# Minibinder interface with a Chroococcidiopsis transposase

Target, a Chroococcidiopsis transposase or possibly one domain of it: MFIRIKQVKGNSYFYLMESQGVEGKPHPVPKTIAYLGNQKAAISRLKASDYPAKDKLLSQVRAATPSVGKNQGKRGRPKQNPPA

Starting binder, 71 residues: SNEQEKVLKLMEKILDAYAEVMNPDELEEEVSRKFNAILEKLQANPGATEEIIKDALEDFNKDIKEKAKKQ

Predicted complex (target, then binder):
Amino acid sequence: MFIRIKQVKGNSYFYLMESQGVEGKPHPVPKTIAYLGNQKAAISRLKASDYPAKDKLLSQVRAATPSVGKNQGKRGRPKQNPPA
Amino acid sequence: SNEQEKVLKLMEKILDAYAEVMNPDELEEEVSRKFNAILEKLQANPGATEEIIKDALEDFNKDIKEKAKKQ
Repeated sequence: MFIRIKQVKGNSYFYLMESQGVEGKPHPVPKTIAYLGNQKAAISRLKASDYPAKDKLLSQVRAATPSVGKNQGKRGRPKQNPPA
Repeated sequence: SNEQEKVLKLMEKILDAYAEVMNPDELEEEVSRKFNAILEKLQANPGATEEIIKDALEDFNKDIKEKAKKQ
């Protein structure tokens, strides 16, 4: 199972996908298993679910949000004592 | 498969259309129910994918049109 993301007007929407073998096909085919909604809804639904590997799926959904800025800390001196 | 690509493209196209007539909060609750209902039908009836897609598109277009009137 894996997460697919579609962005609409700057908002991210999440689909639960599973690759399934198809008779006569050389490659597994991704199948849409569920629509999870926006990020907040997707996290809530995955936490409440019994999906296999839900911790991996949660990590994928959470990683879709920008979490790191260029100025993430203050520095009075270079490199020798970065703020925690 | 071509069928699974059609399902995904349908859902993405309909999501784009709902976003034109709903704010994100309204979009989330109502569209989630509708999309998952369609996915359940497709899972229960794998031989009827084209018919289910056609019927769903008609229902979605009607609902989107009615929501546009409220704007």

The site lies mostly on the target's β-strands. Binder helix 1 covers target Y13, Y15, V8 and the basic R4, K6 and K9. Helix 2 runs past target Y35, G37 and N38 to the helical A41 and R45.

All structures and effects described here come from computation, not experiment. Each mutant is compared with its parent, the best design up to that point.

## Helix 1 and its surroundings

The binder mutation L15->S is predicted to be strongly deleterious. The leucine rests against target V8 and Y13, whereas the mutant has no reliable binding pose. Serine is probably too small and polar to cover this hydrophobic patch.

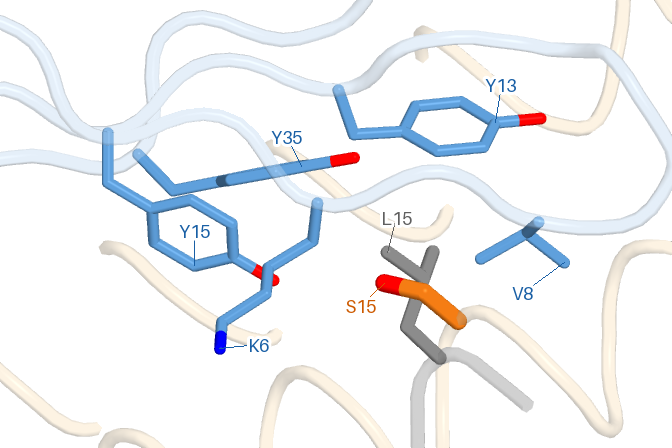
Binder L15->S beside target V8, Y13 and Y15, with the old side chain gray, the new one orange and target residues blue. The close-ups each come from a single predicted structure, whose polar contacts are dashed; some don't hold up in repeat predictions, and the text doesn't count them.

With M11->Q and E20->A together, predicted affinity falls sharply. In the parent, M11 lies on target Y15 and T32, and E20 forms a salt bridge with target K9. The mutant cannot be placed with confidence. Added polarity at 11, lost charge at 20, or both could be responsible.

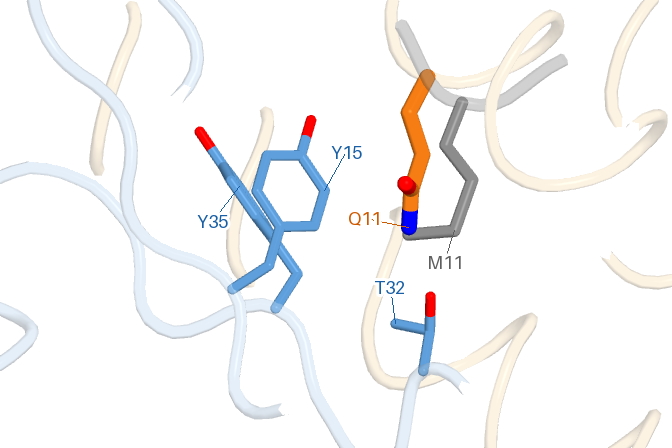
Binder M11->Q with target Y15, T32 and Y35.

The pair D16->E and S32->G is predicted to be neutral. Glutamate keeps the salt bridge to target K6 and also reaches target V8. Glycine gives up the serine's hydrogen bond to target R45 and only grazes target Y35, while binder E28 loses touch with target A41. Gains and losses may cancel, and the parent stays.

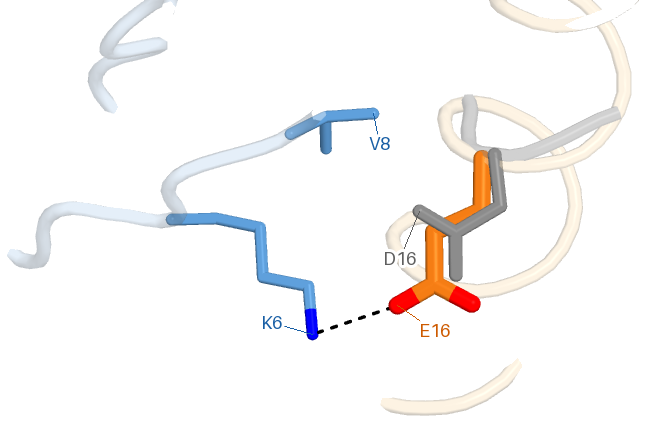
Binder D16->E with target K6 and V8.

## Helix 3

E51->A leaves predicted affinity about where it was and is not kept. Neither side chain makes a lasting contact with the target, which likely explains the indifference.

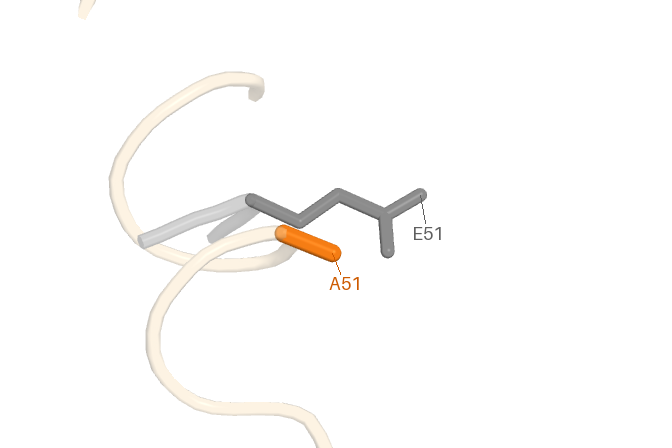
Binder E51->A, with no target residue near enough to show.

## The central contacts of helices 1 and 2

F35->Q is predicted to destabilize the complex severely. The binder's phenylalanine lies against target Y35, and with glutamine no dependable pose emerges. A flexible amide seems a poor substitute for a nonpolar ring against this tyrosine.

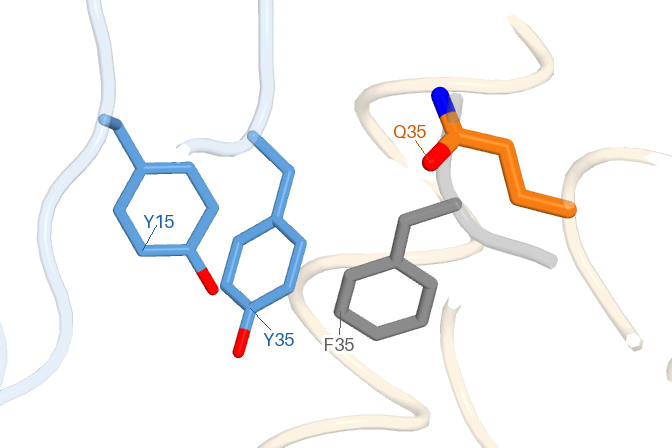
Binder F35->Q with target Y15 and Y35.

Combining M11->A with L15->D brings a large fall in predicted affinity. The parent's side chains cover target Y15, T32, V8 and Y13, but the mutant's placement is uncertain. Alanine removes bulk and aspartate puts a charge on a hydrophobic surface, so either could do the damage.

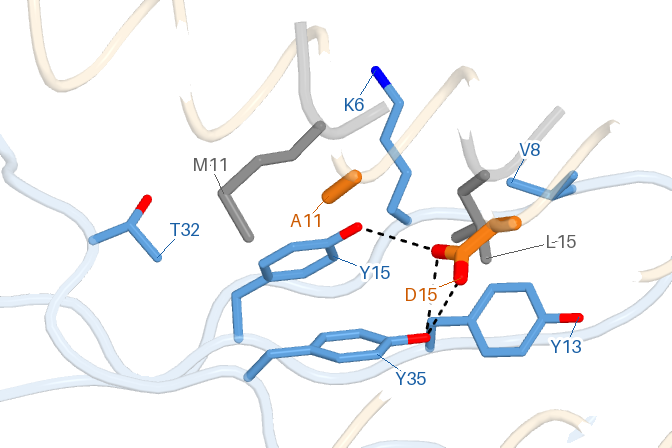
Binder M11->A and L15->D with target V8, Y13, Y15 and T32.

M11->L with D16->Y is predicted to be deleterious. Leucine still touches target Y15 but no longer target T32. Tyrosine leans on target V8 and K9 in place of the aspartate's salt bridge to target K6. The new packing apparently fails to repay these losses, whose separate costs are unknown.

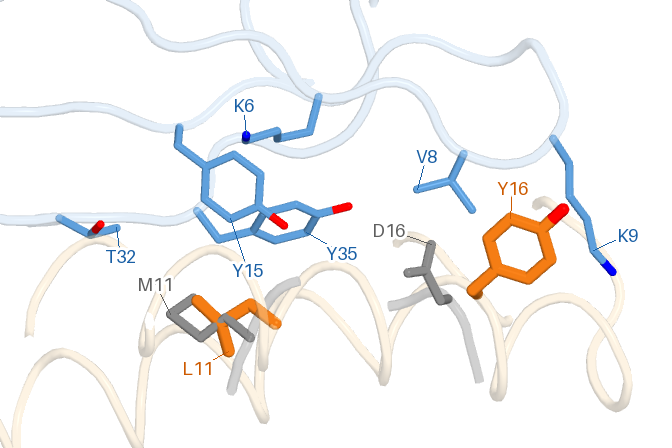
Binder M11->L and D16->Y with target K6, V8, K9, Y15 and T32.

For M11->E plus F35->Y, the prediction is a strongly destabilized complex. No trustworthy pose remains to compare with the parent's packing on target Y15, T32 and Y35. Both mutations add polar groups that may be costly to bury, but the pair does not show whether tyrosine alone would be tolerated.

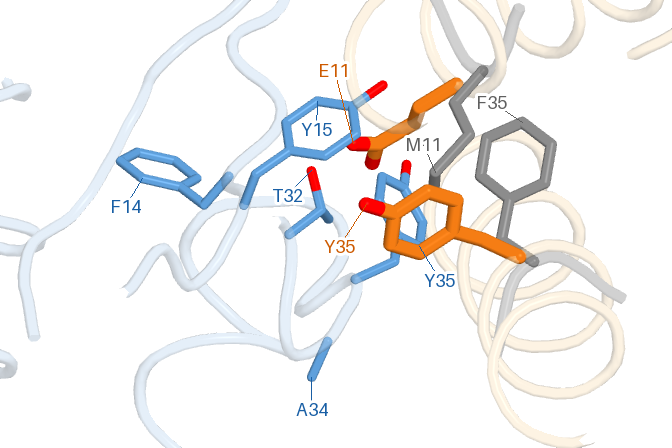
Binder M11->E and F35->Y, overlaid on the parent's pose, with target Y15, T32, A34 and Y35.

Predicted affinity falls steeply with L15->K. The leucine's contacts with target V8 and Y13 give way to an unresolved binding mode. Lysine has a long aliphatic stem, so this result and the serine one suggest that the position needs nonpolar character as well as bulk. Nearby target K6 may also repel the charge.

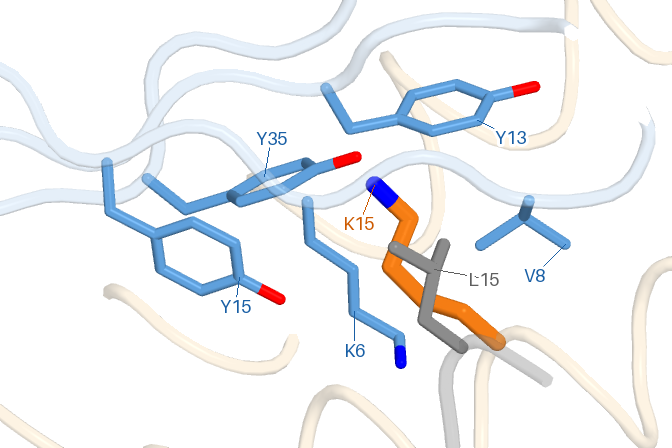
Binder L15->K, overlaid on the parent's pose, with target K6, V8, Y13 and Y15.

E12->D is predicted to stabilize the complex. Aspartate retains the salt bridge to target R4 and the contact with target K6, and adds a hydrogen bond to target Y15. Elsewhere, binder L15 reaches target K6, A19 meets target V8, and E28 hydrogen-bonds to target Y35 while leaving target A41. The shorter side chain plausibly holds its carboxylate where it can serve both arginine and tyrosine. This mutant becomes the parent.

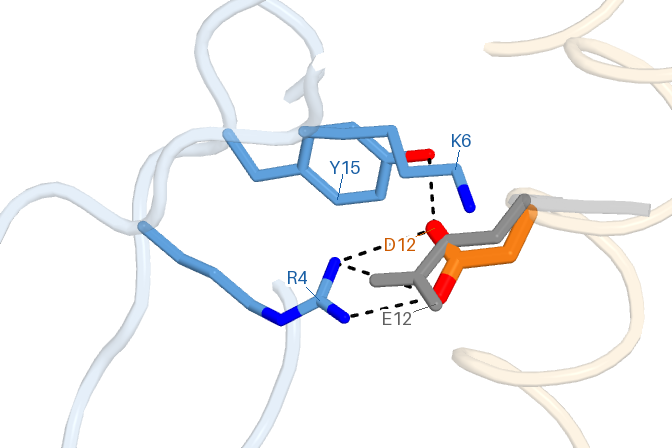
Binder E12->D with target R4, K6 and Y15.

## The N-terminal loop

N2->S is predicted to be neutral, so the parent is unchanged. Neither asparagine nor serine engages the target consistently from this loop.

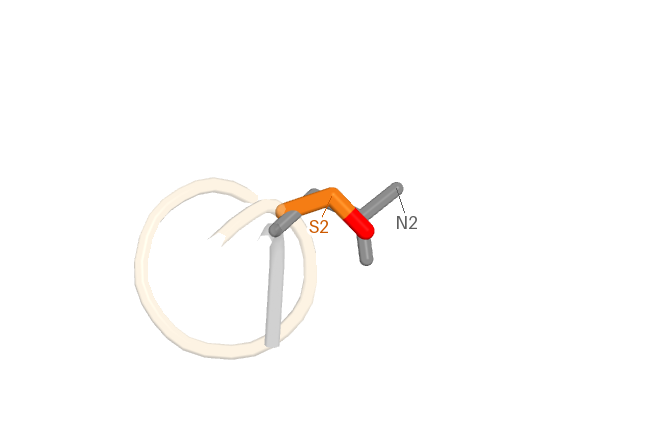
Binder N2->S, with no target residue within drawing range.

## The surface around target Y13 and Y35

The double mutant L15->F, P24->S is predicted to be highly deleterious. Phenylalanine keeps the leucine's contacts with target K6, V8 and Y13 but loses target Y15. Proline only brushes target N11, and serine brushes both target N11 and Y13. Binder A19 and L27 come away from target V8 and Y13, and E20 loses its salt bridge to target K9. The larger ring may wedge the surfaces apart, although removing proline could also alter the start of helix 2.

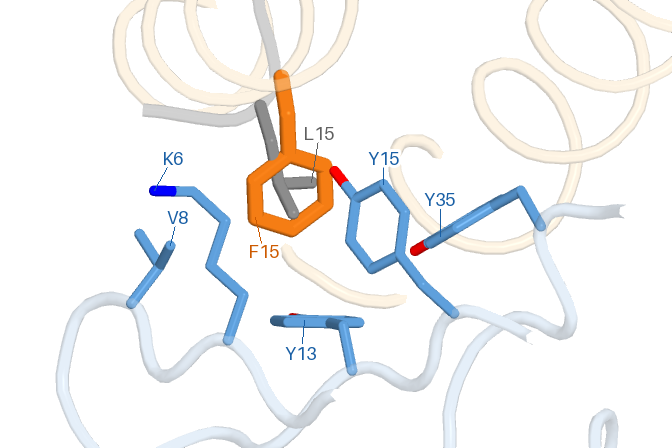
Binder L15->F with target K6, V8, Y13 and Y15.

E28->R causes a large drop in predicted affinity. Glutamate sits on target G37 and N38, hydrogen-bonding to target Y35 and the N38 backbone, while the arginine mutant finds no convincing pose. A bulky cation may crowd this spot or be repelled by target R45.

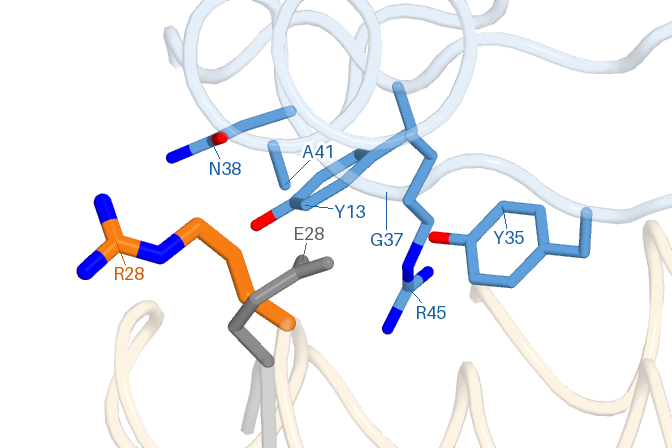
Binder E28->R with target Y35, G37, N38 and R45.

Together, M11->S and S32->F are predicted to destabilize the complex. Serine 11 contacts target Y15, including through a backbone hydrogen bond, but lacks methionine's reach to target T32. Phenylalanine 32 lies on target Y35 and R45 without the former hydrogen bond to R45. Binder F35 gains target T32, but L8 leaves target Y15, and D12 and E28 lose their hydrogen bonds to target Y15 and Y35. Either mutation could cause this rearrangement.

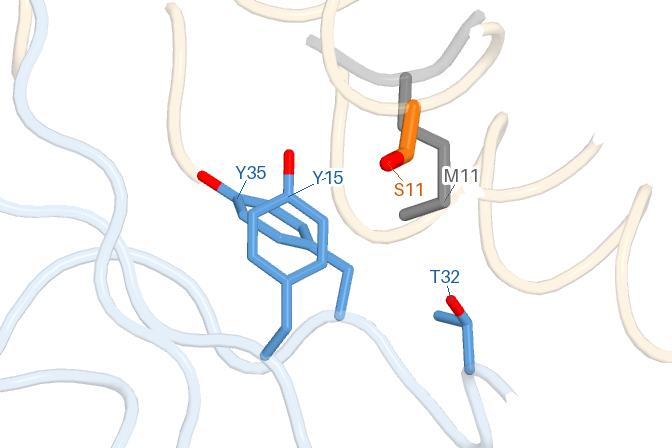
Binder M11->S with target Y15, T32 and Y35.

Predicted affinity rises with E28->T. Threonine preserves the packing on target G37 and N38 and the hydrogen bond to the N38 backbone. The side-chain hydrogen bond to target Y35 disappears, but that tyrosine now touches binder L15 and bonds to the binder's L27 backbone. Binder M11 and A19 lose contact with target T32 and V8. Taken with the arginine result, this suggests that a compact polar residue lets helix 2 settle better, with no need for negative charge. The mutant is the new parent.

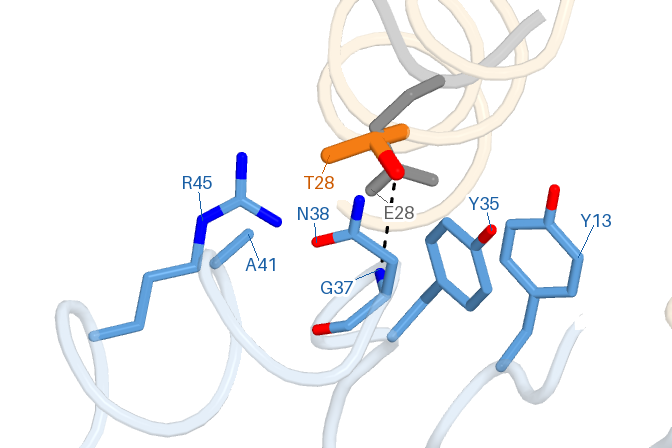
Binder E28->T with target Y35, G37, N38 and R45.

## The start of helix 1

N2->S combined with Q4->P is predicted to be beneficial, and both are kept. Serine now touches target V22, and proline lies on target V29 and K31 as glutamine did. Binder E5 gains a salt bridge to target K25, and M11 regains target T32. Proline is well tolerated in the first turn of a helix and may orient this end toward the target. N2->S alone was neutral in an earlier parent, which hints at a role for proline, but Q4->P is never tested alone.

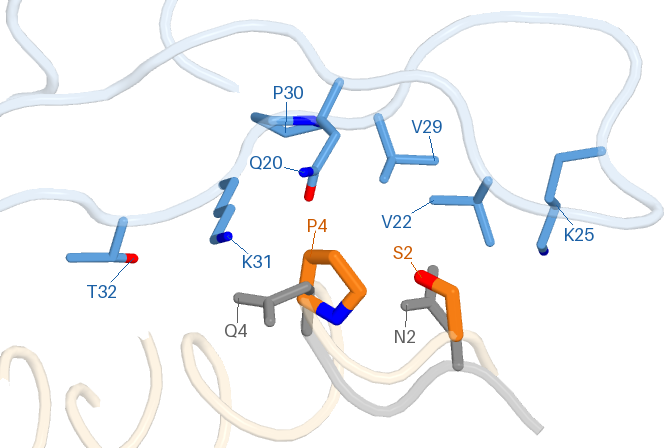
Binder Q4->P and N2->S with target V22, K25, V29 and K31.

## What the target asks of a binder

The best design carries N2->S, Q4->P, E12->D and E28->T. Its interface is modelled with confidence, and its predicted affinity is far above that of the starting binder.

Final binder: SSEPEKVLKLMDKILDAYAEVMNPDELTEEVSRKFNAILEKLQANPGATEEIIKDALEDFNKDIKEKAKKQ

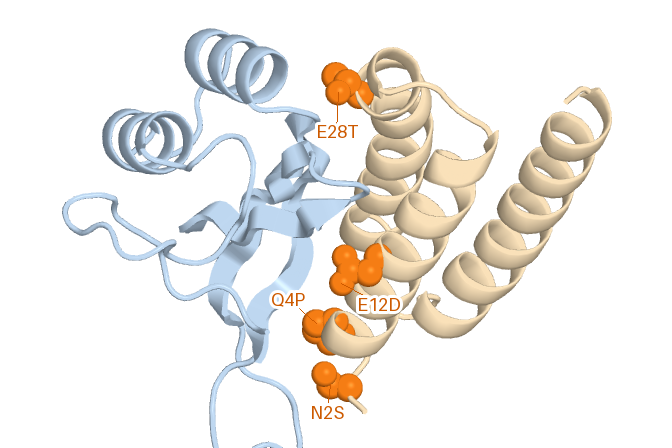
The whole final complex, with the target pale blue, the binder pale orange and side chains that differ from the start as orange spheres.

The predictions favor a hydrophobic center, with binder L15 on target V8 and Y13 and binder F35 on target Y35. Methionine at 11, over target Y15 and T32, is the safest choice, although every replacement there came with a second mutation.

Around this center, the models favor acidic side chains facing the target's basic ones. Aspartate is preferred at 12, where it engages target R4 and Y15. In the final model, binder E5, D16, E20 and E29 pair with target K25, K6, K9 and R45, respectively. Compact threonine suits position 28 against target G37 and N38, and serine at 2 with proline at 4 suits the edge near target V22, V29 and K31.

The predictions argue against polar or charged residues at 15, glutamine at 35 and arginine at 28. Aromatic replacements at 15, 16 and 32 also call for caution, though each appears only in a double mutant.